# Substitutions in a nanobody against Cmr5

The target was the CRISPR type III-B/RAMP module-associated protein Cmr5 from Cyanophyceae, or possibly one domain of it: MTFDPRTIATPVYEALSGLRTQYNNQDARLKEQKSQAVELYTYLSTWGIMRLKAEETALSQDGKKDVVKKYFACLEQLSEIKNLANSDGLKTLKTLGTDEYLGLTGLGLTVAQEFSFWANAIYHDIKGE

The starting nanobody, numbered sequentially along its chain, was: ELQLVESGGGLVQAGGSLTVSCAASGDISSSLANGWSRQAPGKERELVAEILKAGIIFYADTVKGRFTISRDNAKNTLYLQMNSLKPEDTAMYYCAAFKILRGEPEAHWGQGTQVTVSG

Folding the sequences together gives this model.
């Protein structure tokens, strides 16, 4: 897989912009989205990708779920690992070989870094929680 | 201004299939994202499927594996193929184009097409 930095930044920008636009005027949901997106890199660096995938179901705040779901959709397509973004994602992560998992974690941190960066620009006028 | 018109809705039996279409008055491929949302009576609008300009596709968990979004840029048309329909899929289905212009979000929504699944 070849990683041009624009290959990762562009779909992340598009995913967050679409999400922001879809929920425009729903301030509570937008605040939740910003909060999750801004902290996504730190969360992943601290807790790892399997715990983040579990949060997709466990989170009680819909706006945070929105962002985690967009994150895994981007990661699935960029990594070309099938069944990562759906309800089988934890099973998929458990069954990856060691090298695949380490490679995915590296790409995952890069994608999360883009989410955290673009969140500040896209949600600039939304006060985070 | 971009105008979006949905068509193809109707009544269908559970387990059946239906394709809804969305015709755009302008270049749909210039949007950052295009998508389908649905709204059942008394519920909030829910994003069902989305395709980014870069080609990444998102589906809601409730429809993944059953619904397929596609885009025909030559025809300025967005499609949603719905298979294995359930009564829970009954809703008004809205086509959307999402843009950011000068830092401001712009959402263009169609009028919607009703899909009713009996069963």
């Amino acid at each position: 897989m070849t990683f041009d930095p624009r290959t990762i930044a562009t779909p992340v920008y598009e995913a967050l912009s679409g999400l922001r636009t879809q929920y425009n005027n729903q301030d509570a949901r937008l605040k939740e989205q910003k909060s999750q997106a801004v902290e996504l890199y730190t969360y992943l660096s601290t807790w790892g990708i399997m715990r983040l995938k579990a949060e997709e179901t466990a989170l009680s705040q819909d706006g945070k779920k929105d962002v985690v779901k967009k994150y895994f959709a981007c990661l699935e397509q960029l990594s070309e690992i099938k069944n990562l973004a759906n309800s089988d994602g934890l099973k998929t992560l458990k069954t990856l070989g060691t090298d695949e998992y380490l490679g995915l974690t590296g790409l995952g941190l890069t994608v999360a870094q883009e989410f955290s960066f673009w969140a500040n620009a896209i949600y600039h006028d939304i006060k985070g929680e | 201004e971009l105008q979006l018109v949905e068509s193809g809705g109707g009544l269908v039996q559970a387990g059946g299939s239906l394709t809804v279409s969305c015709a755009a008055s302008g270049d749909i491929s210039s949007s950052l994202a295009n998508g389908w949302s649905r709204q059942a009576p008394g519920k909030e609008r829910e994003l069902v499927a989305e395709i980014l300009k870069a080609g990444i596709i998102f589906y809601a968990d409730t429809v993944k594996g059953r619904f397929t979004i596609s885009r025909d840029n030559a025809k300025n048309t967005l499609y949603l193929q719905m298979n294995s329909l359930k009564p829970e899929d009954t809703a008004m289905y809205y086509c959307a184009a999402f843009k950011i212009l000068r830092g401001e979000p712009e959402a263009h929504w169609g009028q919607g097409t009703q899909v009713t699944v009996s069963g």

All structures and changes in binding described here came from a computer model's assessment of each variant's interface, and none was measured.

Step 1. The nanobody received glutamate in place of Ala54 and tyrosine in place of Phe58, both in CDR2. The starting design had no reliable placement on the target, so neither original residue had known partners. Predicted affinity was lower, and the start remained the parent sequence. The variant, with its added negative charge and hydroxyl group, could not be placed reliably either, leaving the loss unexplained.

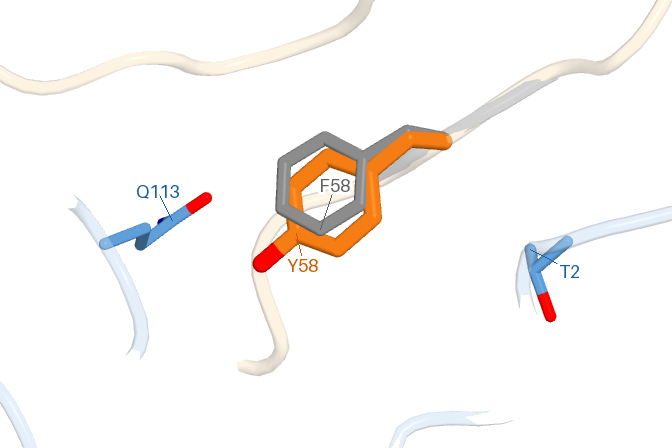
Tyrosine in place of Phe58, with the old side chain in gray, the new one in orange, and target Thr2 and Gln113 in blue. Here and below, any dashes link polar atoms that lie close in one sampled model; the text goes by what most predictions agree on, which may be fewer bonds.

Step 2. Arginine in place of Ala54 in CDR2 was paired with serine in place of Lys99 in CDR3, again at positions without known contacts. The pair came out behind in the prediction and was dropped. It effectively moved a positive charge between loops, but the pose stayed too uncertain to suggest why that hurt.

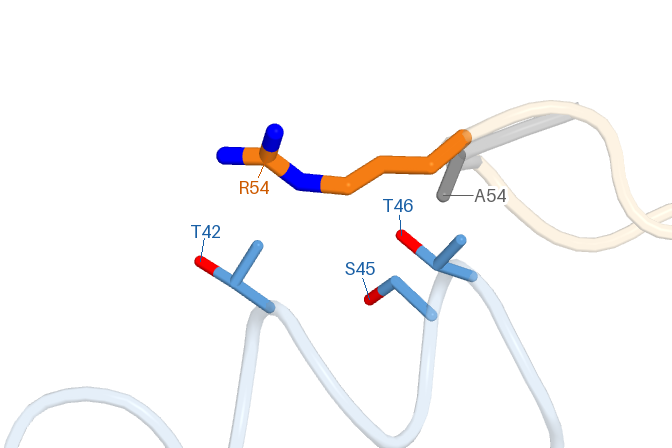
Arginine in place of Ala54, drawn with target Thr42, Ser45 and Thr46.

Step 3. CDR2 took serine in place of Lys53 and glutamate in place of Phe58, neither of which had an assignable partner. This variant was a poorer predicted binder and was set aside. Both substitutions made the loop more negative, though no dependable structure linked that change to the result.

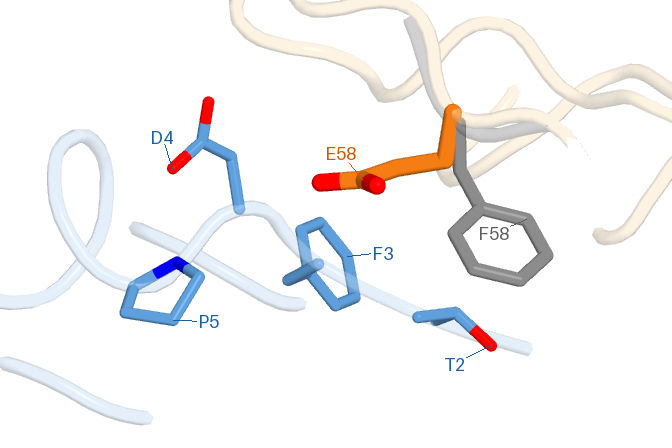
Glutamate in place of Phe58, drawn with target Thr2, Phe3, Asp4 and Pro5.

Step 4. The only substitution was alanine in place of Glu106, a CDR3 residue whose contacts were likewise unknown. Predicted affinity was lower, so the parent sequence stood. Removing the acidic side chain did not settle the nanobody's position, and no contact could account for the decline.

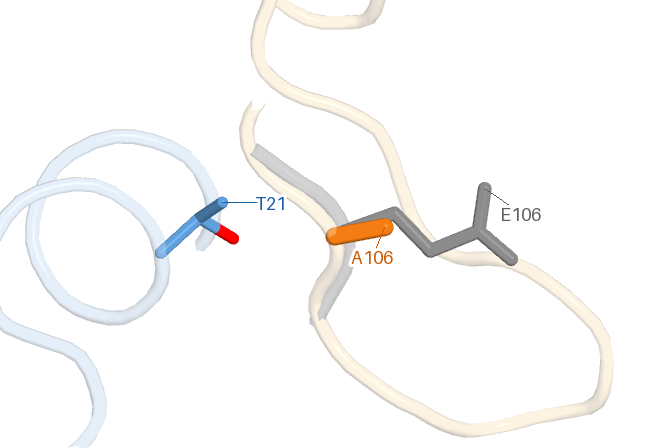
Alanine in place of Glu106, drawn with target Thr21.

Step 5. Phenylalanine in place of Leu32 in CDR1 came with valine in place of Ile56 in CDR2, both original residues lacking established contacts. The variant was a far better predicted binder and became the parent sequence. It took up a well-defined pose, with Phe32 against target Glu14 and Gly18, and Val56 against target Ala73 and Glu76. Glycine leaves an open patch on a helix, which a flat aromatic ring may cover well. This step alone could not divide the credit between the substitutions.

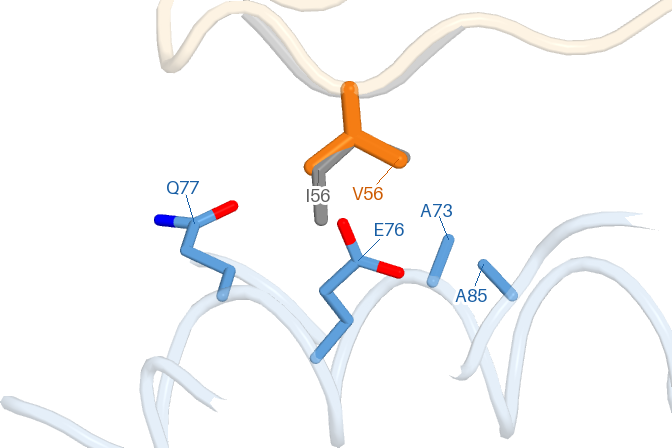
Valine in place of Ile56, drawn with target Ala73, Glu76, Gln77 and Ala85.

Step 6. Glutamine in place of Phe32 was combined with tyrosine in place of Phe98 in CDR3. Phe32 had covered target Glu14 and Gly18, while Phe98 had rested on target Gln22. The combination came out far behind in the prediction and was discarded. The nanobody no longer had a trustworthy pose. Both substitutions added polarity where nonpolar rings had met the target helix, and either might have disrupted the packing.

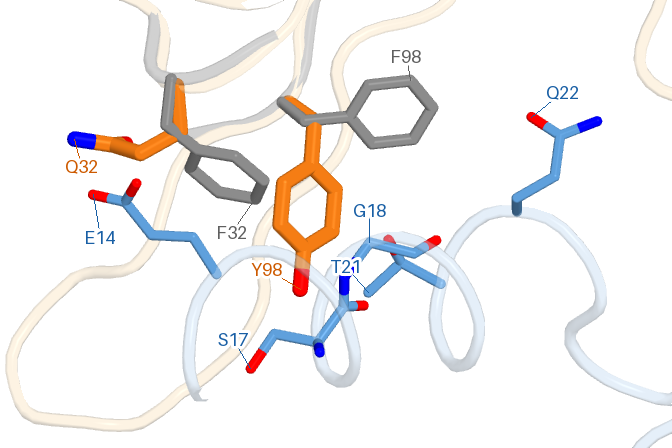
Tyrosine in place of Phe98 and glutamine in place of Phe32, drawn with target Glu14, Gly18 and Gln22.

Step 7. This step put isoleucine in place of Phe32 and aspartate in place of Leu52. Phe32 had lain on target Glu14 and Gly18, whereas Leu52 in CDR2 had only grazed target Lys70, Ala73 and Gln77. Predicted affinity was much lower, and neither substitution was kept. Ile32 reached Glu14 but not Gly18, and Asp52 merely brushed Ala73, forming no salt bridge to Lys70. Nanobody Lys53 gained a salt bridge to target Glu14, but nanobody Arg45 lost its hydrogen bond to the backbone of target Gln22. Uncovering the glycine or bringing an unpaired charge to the interface could each have been costly.

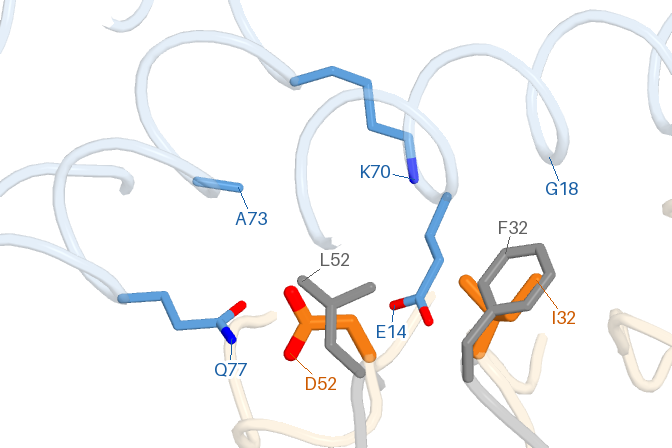
Isoleucine in place of Phe32 and aspartate in place of Leu52, drawn with target Glu14, Gly18, Lys70, Ala73 and Gln77.

Step 8. Serine in place of Phe32 and glutamine in place of Phe98 changed the rings that had contacted target Glu14, Gly18 and Gln22. The result was a far poorer predicted binder, and the parent sequence was retained. Ser32 hardly reached Glu14, while Gln98 lay against target Ser17 and Thr21 and hydrogen-bonded to Thr21 and the Gly18 backbone. The whole nanobody shifted, bringing CDR2 onto target Pro11, Glu14 and Ala15 and giving up contacts with target Tyr13, Lys65 and Gln77. The new hydrogen bonds apparently could not make up for the aromatic packing.

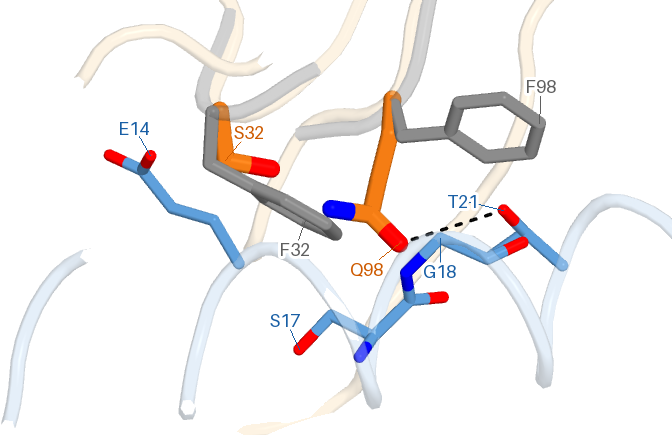
Glutamine in place of Phe98 and serine in place of Phe32, drawn with target Glu14, Ser17, Gly18 and Thr21.

Step 9. CDR3 received serine in place of Ile100, which had leaned on target Tyr13. The variant fell far behind in the prediction and was not carried forward. Ser100 made no consistent contact with the target. Because the substitution came alone, it suggested that hydrophobic contact with the tyrosine ring mattered, and that a short polar side chain could not supply it.

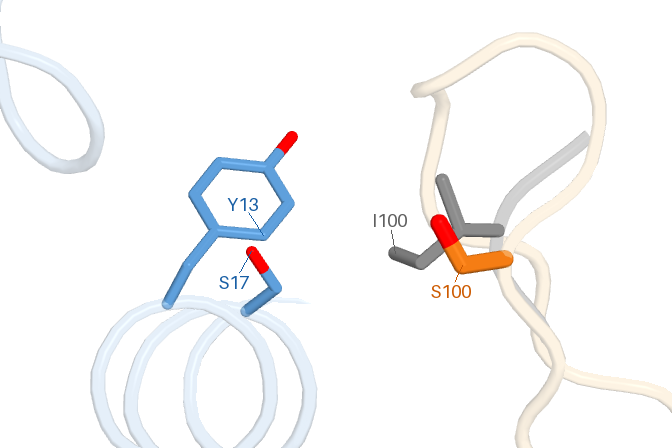
Serine in place of Ile100, drawn with target Tyr13 and Ser17.

Step 10. The same loop took tryptophan in place of Ile100 and isoleucine in place of Gly103. Both original residues had engaged target Tyr13, Ile100 by packing and Gly103 through a backbone hydrogen bond. Predicted affinity was far lower, leaving the parent sequence unchanged. Trp100 spread over target Tyr13 and Glu14 and hydrogen-bonded to the latter, but Ile103 only skimmed Tyr13, without the backbone bond. Glycine may have allowed a loop shape that isoleucine resisted, or tryptophan may have been too bulky despite its added contacts.

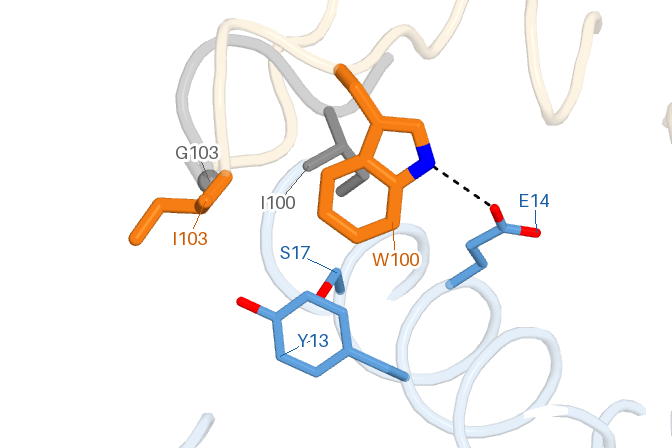
Tryptophan in place of Ile100 and isoleucine in place of Gly103, drawn with target Tyr13, Glu14 and Ser17.

Step 11. CDR2 received leucine in place of Phe58, whose ring had sat against target Lys69, Lys70 and Ala73. This variant came out far ahead in the prediction and became the parent sequence. Leu58 touched the same residues, so the contacts alone did not explain the gain. Possibly the smaller, branched side chain fitted more comfortably between the alanine and the hydrocarbon stems of the lysines.

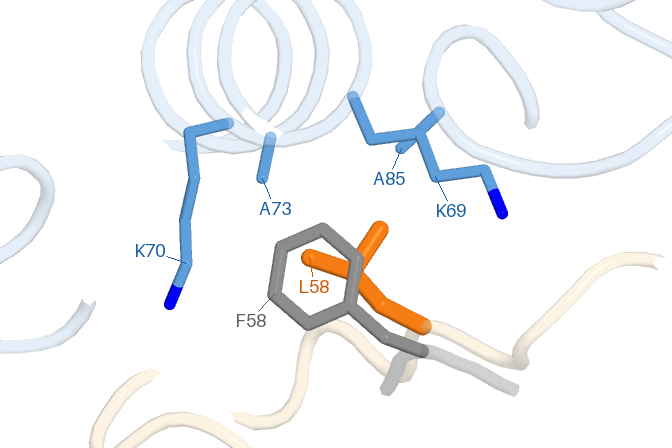
Leucine in place of Phe58, drawn with target Lys69, Lys70, Ala73 and Ala85.

Step 12. Tyrosine in place of Ser31 in CDR1 accompanied isoleucine in place of Val56, a return to the starting residue. Ser31 had made no lasting contact, and Val56 had touched target Ala73 and Glu76. Predicted affinity was higher, and both substitutions entered the parent sequence. Tyr31 also found no steady partner, while Ile56 kept valine's contacts and extended to target Gln77. Nanobody Lys53 and Lys64 gained salt bridges to target Glu14 and Glu56, respectively. Nanobody Phe98 took over from Pro105 against target Thr21, and nanobody Ala54 left Gln77. Isoleucine's extra carbon may have helped, but its effect was not separated from that of Tyr31.

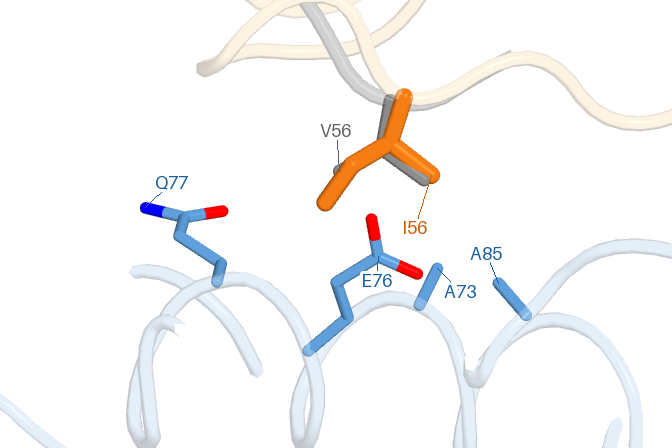
Isoleucine in place of Val56, drawn with target Ala73, Glu76, Gln77 and Ala85.

Step 13. Leucine in place of Phe32 brought back the starting residue where the ring had spanned target Glu14 and Gly18. The variant was a poorer predicted binder, so phenylalanine stayed. Leu32 held on to Glu14 alone. Elsewhere, nanobody Ala54 regained target Gln77, and nanobody Pro105 lost target Ser17. Like isoleucine and serine before it, leucine missed Gly18, supporting the inference that the ring's value lay in covering that part of the helix.

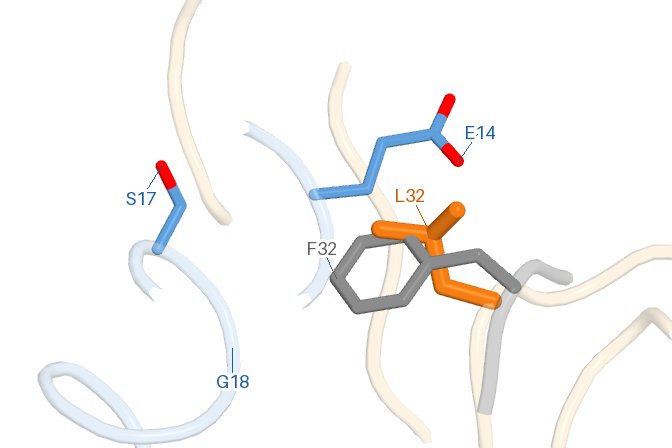
Leucine in place of Phe32, drawn with target Glu14, Ser17 and Gly18.

Step 14. CDR3 took arginine in place of Phe98, which by now lay against target Thr21 and Gln22. Predicted affinity was much lower, and the substitution was rejected. No reliable pose remained from which to read new contacts. A long, charged side chain was probably ill suited to the space that the nonpolar ring had filled.

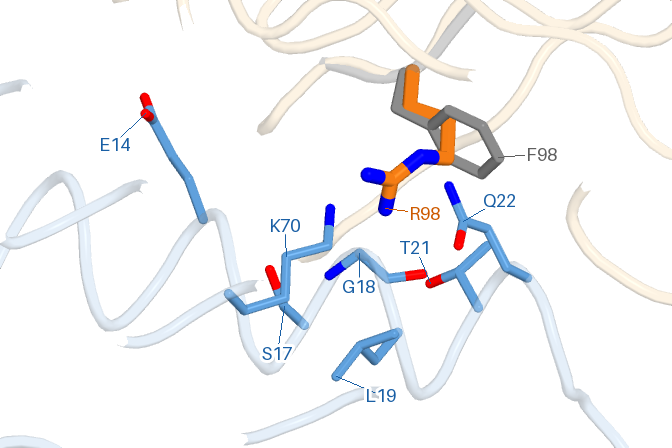
Arginine in place of Phe98, drawn with target residues including Gly18, Thr21, Gln22 and Lys70.

Step 15. Tryptophan in place of Ile56 was tried with isoleucine in place of Phe98. Ile56 had contacted target Ala73, Glu76 and Gln77, and Phe98 had contacted target Thr21 and Gln22. The pair came out far behind in the prediction and was not kept. The nanobody's placement became uncertain. Crowding at position 56 and loss of the ring at position 98 were both plausible causes.

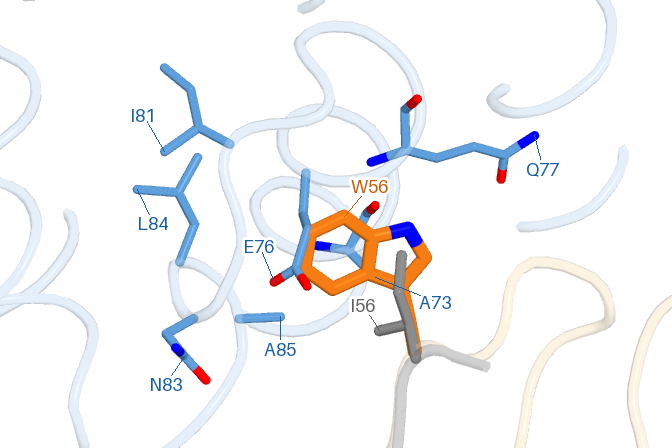
Tryptophan in place of Ile56, drawn with target residues including Ala73, Glu76 and Gln77.

The best design overall was the parent sequence from step 12: ELQLVESGGGLVQAGGSLTVSCAASGDISSYFANGWSRQAPGKERELVAEILKAGIILYADTVKGRFTISRDNAKNTLYLQMNSLKPEDTAMYYCAAFKILRGEPEAHWGQGTQVTVSG

It differed from the start by tyrosine in place of Ser31, phenylalanine in place of Leu32 and leucine in place of Phe58. It was a far better predicted binder, with a confidently modelled interface on a mostly helical surface.

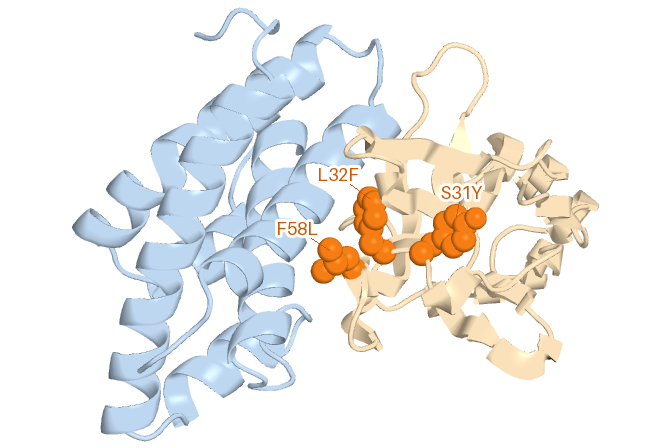
The final complex, with the target in pale blue, the nanobody in pale orange, and side chains that differ from the start as orange spheres.

Against Cmr5, the predictions favored nonpolar side chains sized to the target's helices. These were phenylalanine at nanobody position 32 over target Glu14 and Gly18, phenylalanine at 98 against target Thr21 and Gln22, and isoleucine at 100 on target Tyr13. In CDR2, they favored leucine over phenylalanine at 58, against target Lys69, Lys70 and Ala73, and accommodated isoleucine or valine at 56.

Polar contacts surrounded this packing in the model, although their contributions were not tested individually. Nanobody Glu50, Lys53 and Lys64 formed salt bridges with target Lys70, Glu14 and Glu56, respectively, and nanobody Asp61 paired with target Lys65 and Lys69. The backbone of nanobody Gly103 bonded to target Tyr13, while framework residues Glu44, Arg45, Leu47 and Trp109 met the target around Gln22, Tyr23 and Gln26.

The predictions argued most directly against leucine at nanobody position 32, arginine at 98 and serine at 100. Polar residues at 32, aspartate at 52, tryptophan at 56 or 100, isoleucine at 103 and the other replacements of Phe98 were also disfavored, but only as members of pairs.